Scientist: The target is an Hsp20/alpha crystallin family protein from unclassified Halobacteriales: MTDGGAEAVDVHEYDDEIRVVADVPGTSRDRIDVRCDGRAVAIRADRDGPPFVARVDLPAYVDDGSGELQFNNGVLEVTFDRDTDPANIGFH

The starting nanobody is: QVQLQESGGGLVQAGGSLRLSCAASGNIDDDWNVGWYRQAPGKEREFVAGILSTITSYADSVKGRFTISRDNAKNTVYLQMNSLKPEDTAVYYCAARLWESRETYWGQGTQVTVSS

Predicted structure:
């Protein structure tokens, strides 16, 4: 496994939300930072060894004020409501 | 360097509410990961709630009862605690870390006591 290889980040799209999931073992909630600008998510987590760093474009615009984060058993999950602005709503 | 000062703790009856404040000596805007942690006597410190930019996180034991919020104009992060239970009795600590920084700053804590 390469040190500079892509970290696994999965994006799941639902009718009313978008969910970002990443495996981030070897860290704790207080060392995890997630940001969203409405269309992209950046994740950084400090851990023993190299930090986890990832950036992922979302398949649709989200209400970035709606983001909720959970971290359990090394799995990071961040959930956003989809933006209800008609100009930003994707196919559904 | 950032110094954090918690306030708003106290004694409250079960079912009651308190609002904790975490005021910072420096700017703790949307670039800061700010969290509340609590420690009851004889127990390990546990995560309660956190906010970075607009993304929030809550421990399962407080979801639906506690709300974290940020007021950038006042350089302050709040924890609104509703429907308090005796199990919420603890010293509550504010912690802040700038995005991309490795250093976490901690407040001195504020006591919350929920009587039955």
């Amino acid at each position: 496994m390469t040190d500079g290889g892509a970290e696994a980040v999965d994006v799941h799209e639902y009718d009313d939300e978008i969910r970002v999931v990443a495996d981030v073992p070897g860290t704790s909630r207080d060392r995890i930072d997630v940001r969203c600008d409405g269309r992209a998510v950046a994740i950084r987590a400090d851990r023993d060894g190299p930090p986890f760093v990832a950036r992922v474009d979302l398949p649709a615009y989200v209400d970035d004020g709606s983001g909720e984060l959970q971290f359990n058993n090394g799995v990071l999950e961040v959930t956003f409501d989809r933006d209800t602005d008609p100009a930003n709503i994707g196919f559904h | 360097q950032v110094q954090l000062q918690e306030s708003g703790g106290g004694l409250v009856q079960a079912g009651g509410s308190l609002r904790l404040s975490c005021a910072a000596s420096g700017n703790i805007d949307d670039d800061w990961n700010v969290g509340w942690y609590r420690q009851a006597p004889g127990k390990e410190r546990e995560f309660v709630a956190g906010i970075l930019s607009t993304i929030t996180s809550y421990a399962d034991s407080v979801k639906g009862r506690f709300t974290i919020s940020r007021d950038n104009a006042k350089n302050t992060v709040y924890l609104q605690m509703n429907s308090l239970k005796p199990e919420d009795t603890a010293v509550y600590y504010c912690a802040a870390r700038l995005w991309e920084s490795r250093e976490t700053y901690w407040g001195q804590g504020t006591q919350v006591t929920v009587s039955s």

How does it sit?

Colleague: Every structure and outcome here is computed, with no measurement behind it. Numbering runs sequentially along each chain, without an antibody scheme. In CDR2, L52 and I55 rest against target V34 and R35, while T56 pairs backbones with target G67 and L69. Binder N33 hydrogen-bonds to target I32 and D33. Salt bridges join binder D31 to target R35 and binder R97 to target D33, and CDR3's W99 covers a target patch including D33 and R44.

Scientist: Would I55→V + T56→K count as affinity-maturing?

Colleague: Yes, predicted affinity improves, and this becomes the template. Valine still touches target V34, R35 and F80 but leaves G67, and lysine keeps the backbone pairing. This round cannot separate their contributions.

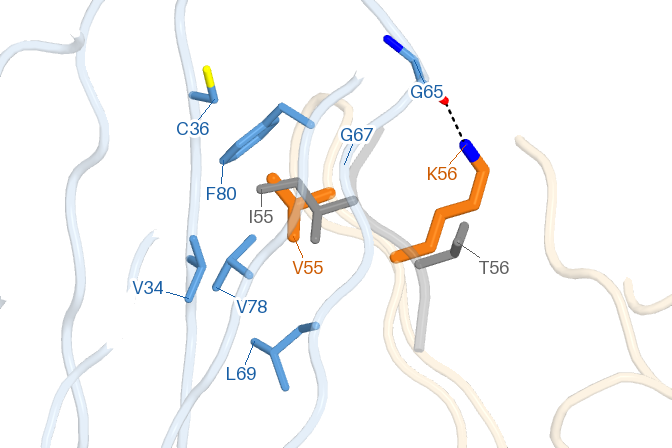
I55→V + T56→K near target V34, G67, L69 and F80, with old side chains gray, new ones orange and target residues blue. The close-ups each come from a single predicted structure, whose polar contacts are dashed; the discussion ignores those that don't recur across predictions.

Scientist: Is it true that Y58→D binds more poorly than the template?

Colleague: Yes, it is predicted to. Tyrosine only grazes target E68 and L69, yet the aspartate variant cannot be placed reliably. Repulsion from target E68 may contribute.

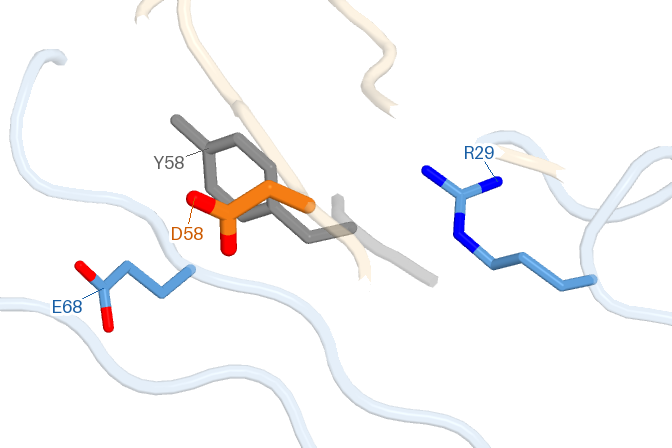
Y58→D near target R29 and E68.

Scientist: Does N33→L + S57→A reduce affinity?

Colleague: Yes, predicted affinity falls sharply. In the template, N33 hydrogen-bonds to target D33 and S57 rests on target L69. With both polar side chains replaced, no dependable pose emerges, and either edit could be responsible.

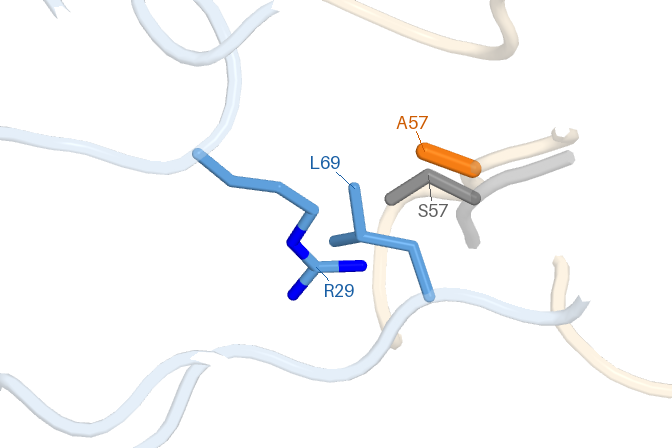
S57→A near target R29 and L69.

Scientist: Where does D30→P + K56→T stand against the template?

Colleague: Far behind in predicted binding, with its placement uncertain. Binder D30 only brushes target R35, while K56 pairs with the target backbone. Proline might distort CDR1, or losing lysine might hurt.

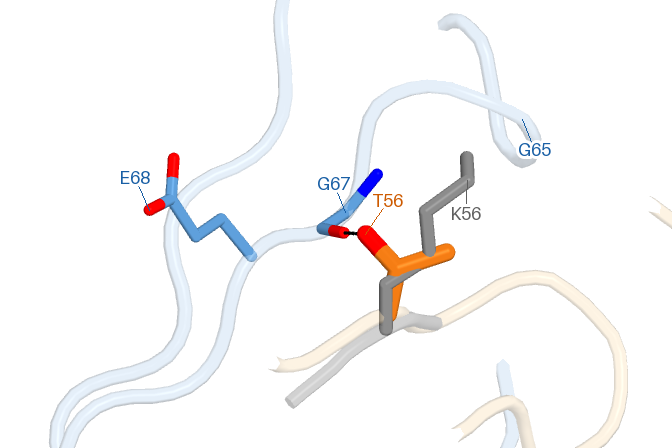
K56→T near target G65, G67 and E68.

Scientist: Is it a worse binder after T54→L?

Colleague: Yes, modelled binding is worse. Threonine touches target G65; leucine instead reaches target C36 and D64 and gains a backbone bond to G67. Binder Y37 loses target D30, however, so the extra bulk may shift the nanobody.

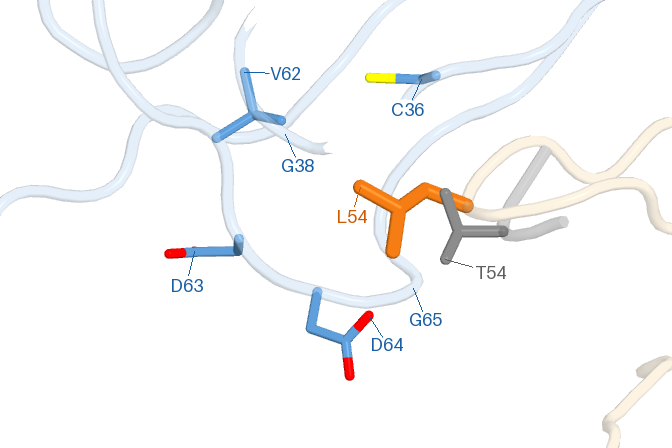
T54→L near target C36, D64 and G65.

Scientist: Would N33→L alone mature affinity?

Colleague: No, it severely erodes predicted affinity. Leucine cannot make asparagine's side-chain hydrogen bond to target D33, and no convincing pose remains even with binder S57 intact. That carboxylate seems to need a suitably sized polar partner.

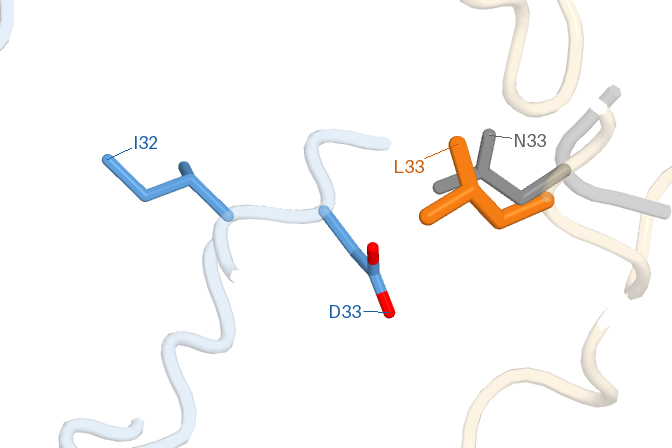
N33→L near target I32 and D33.

Scientist: Is it fair to say K56→Y binds more poorly?

Colleague: Yes, according to the prediction. The backbone bonds to target G67 and L69 survive, and binder N33 and W99 even gain packing, so contacts don't explain it. Perhaps lysine's charge suits the acidic target stretch around D64 and E68.

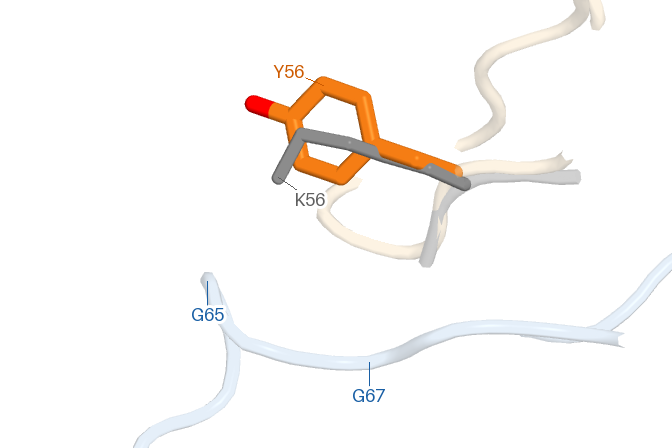
K56→Y near target G65 and G67.

Scientist: Does V55→Y lower affinity?

Colleague: Yes, computed affinity drops greatly, and the pose becomes unreliable. Valine nestles against target V34, R35 and F80, where a tyrosine ring probably lacks room.

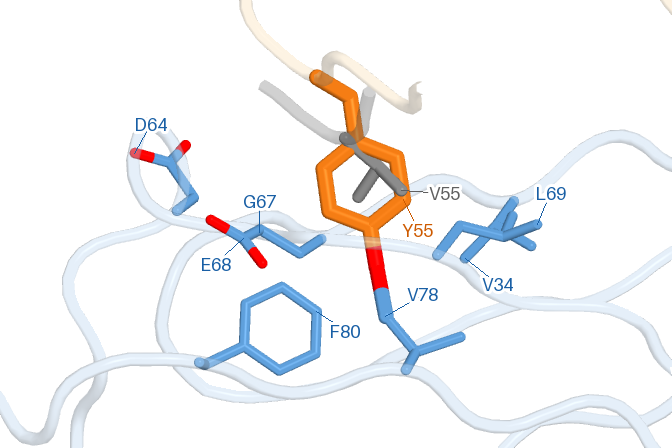
V55→Y near target V34, L69, V78 and F80.

Scientist: Where does L52→F stand?

Colleague: Far ahead in predicted binding, and it becomes the template. Leucine touches target D33 and R35; phenylalanine adds V34, plausibly because a flat ring covers that strand better. The gain comes although binder V55 and W99 lose target R35, binder Y37 loses target D30, and binder R97 approaches the similarly charged target R31.

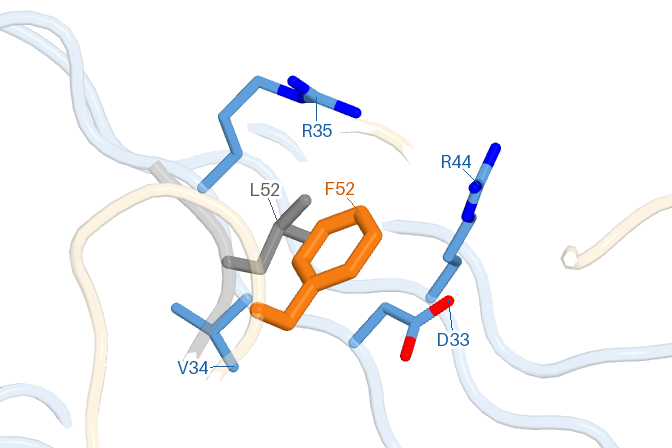
L52→F near target D33, V34, R35 and R44.

Scientist: Is binding worse after Y58→L + R97→D?

Colleague: Yes, predicted binding is far worse, with no trustworthy pose. In this template, Y58's backbone bonds to target R29. Aspartate might relieve binder R97's repulsion with target R31, but it would also bring negative charge toward target D33. Neither edit's share is isolated.

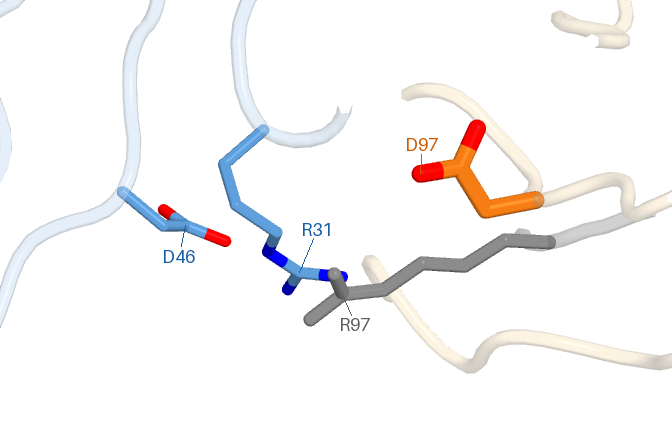
R97→D near target R31 and D46.

Scientist: Would T54→A + V55→P be affinity-maturing?

Colleague: No, expected affinity erodes badly, and the placement is unresolved. Binder T54 bonds to the backbone of target D64, and V55 lies against target V34 and F80. Alanine removes a hydroxyl, while proline may disturb the neighbouring backbone pairing; either could matter.

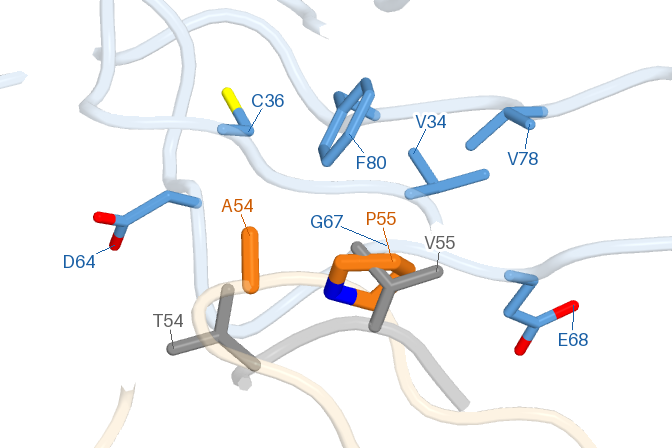
T54→A + V55→P near target V34, D64, G67 and F80.

Scientist: Is it true that K56→L weakens binding?

Colleague: Yes, greatly, in the model. The backbone pairing persists, but the hydrogen bond that lysine makes to target G65's backbone in this template disappears. New contacts at binder T54 don't compensate. Together with tyrosine's result, this suggests that lysine's charged tip matters.

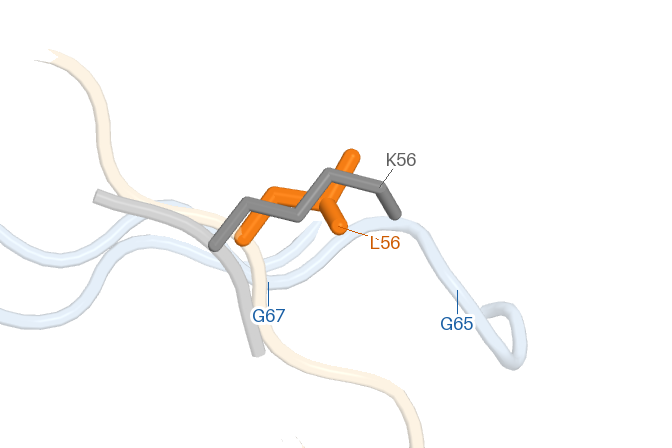
K56→L near target G65 and G67.

Scientist: Does W99→Q reduce affinity?

Colleague: No, it raises predicted affinity and joins the template. Tryptophan lies against target D33, R44 and A45, whereas glutamine hydrogen-bonds to target R35. A smaller polar group may suit this charged surface better than a bulky ring.

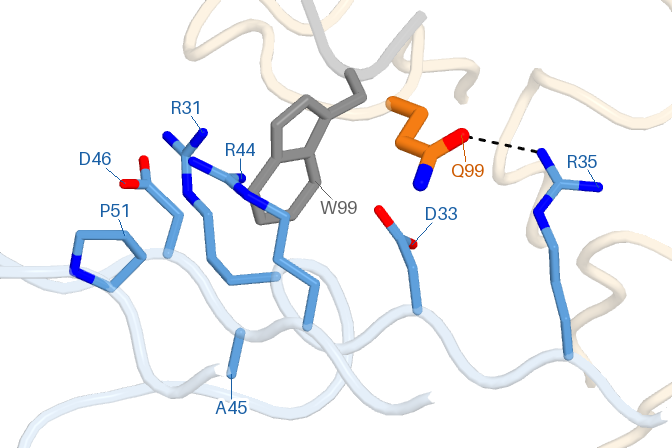
W99→Q near target D33, R35, R44 and A45.

Scientist: How does N33→K + F52→H compare with the template?

Colleague: It trails far behind in predicted binding and has no credible pose. Lysine may be too long to reproduce asparagine's bonds to target I32 and D33, despite its complementary charge. Histidine, being more polar, may cover target D33, V34 and R35 less well than phenylalanine. The effects are entangled.

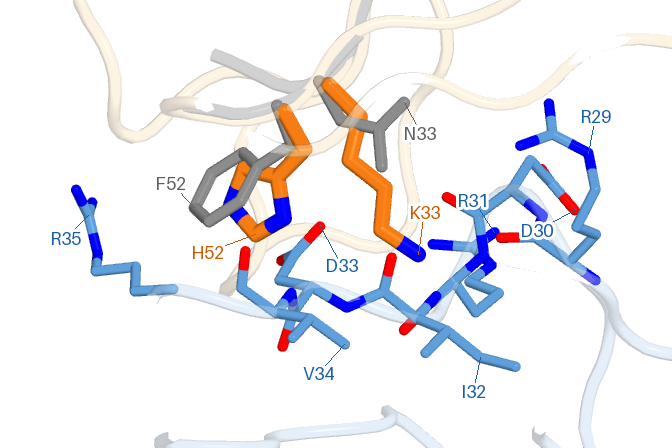
N33→K + F52→H, laid onto the earlier design's pose, near target I32, D33, V34 and R35.

Scientist: Is it a worse binder after F52→N + S53→Q?

Colleague: Yes, much worse, as modelled. Asparagine trades ring packing for hydrogen bonds to target D33 and V34, while binder position 53 stays peripheral. Despite some new packing elsewhere, binder T54, V55 and R97 lose their respective links to target D64, F80 and D33. The new bonds apparently cannot repay those losses.

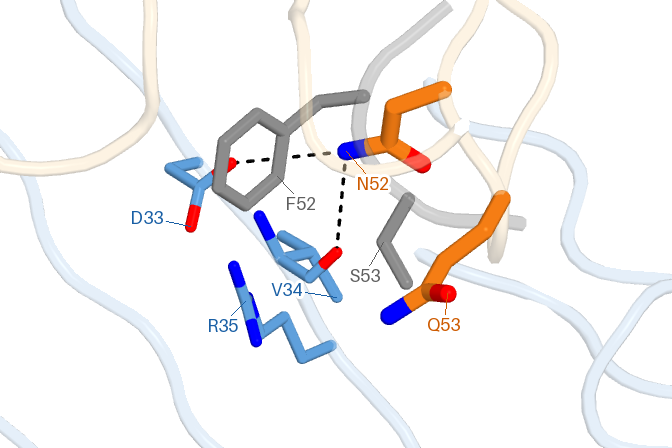
F52→N + S53→Q near target D33, V34 and R35.

Scientist: Would F52→L + E100→D mature affinity?

Colleague: No, it erodes predicted affinity steeply. Leucine gives up target V34. Aspartate keeps the salt bridge with target R44 and gains a backbone bond to target D33, but brings their negative charges close. The earlier gain from phenylalanine suggests its removal contributes.

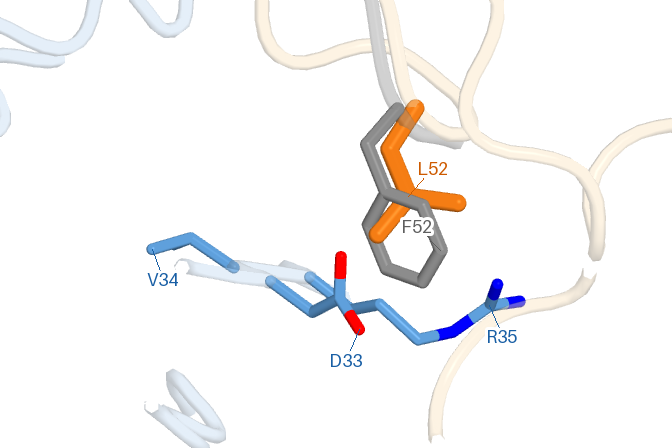
F52→L near target D33, V34 and R35.

Scientist: Which design is best overall?

Colleague: The one carrying L52→F + I55→V + T56→K + W99→Q, whose interface is confidently modelled and whose predicted binding far exceeds the start's: QVQLQESGGGLVQAGGSLRLSCAASGNIDDDWNVGWYRQAPGKEREFVAGIFSTVKSYADSVKGRFTISRDNAKNTVYLQMNSLKPEDTAVYYCAARLQESRETYWGQGTQVTVSS

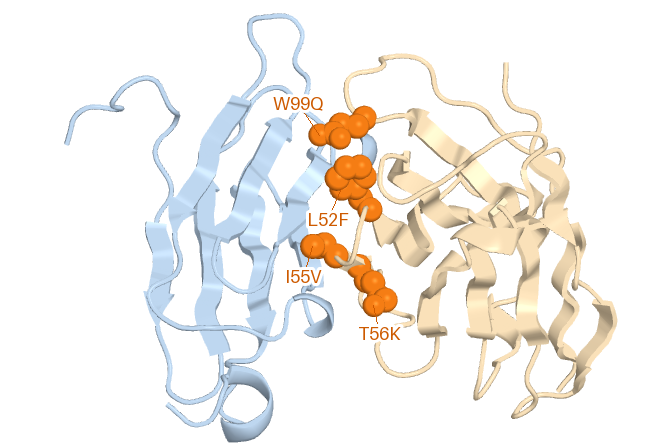
The final complex, with the target pale blue, the binder pale orange and side chains differing from the start as orange spheres.

Scientist: What does this target want from a binder?

Colleague: The predictions favor a CDR2 with phenylalanine at 52 over target D33 to R35, compact valine at 55 against target V34, L69 and F80, and lysine at 56, its backbone paired with target G67 and L69. Around that core they favor polar partners: binder N33 and R97 for target D33, binder D31 and Q99 for target R35, and binder E100 for target R44.

On the binder, they disfavor leucine at 33 or 54, a large ring at 55, hydrophobic replacements at 56 and aspartate at 58. Prolines at 30 or 55, polar residues at 52 and charge reversal at 97 also look risky, though that evidence comes only from paired edits.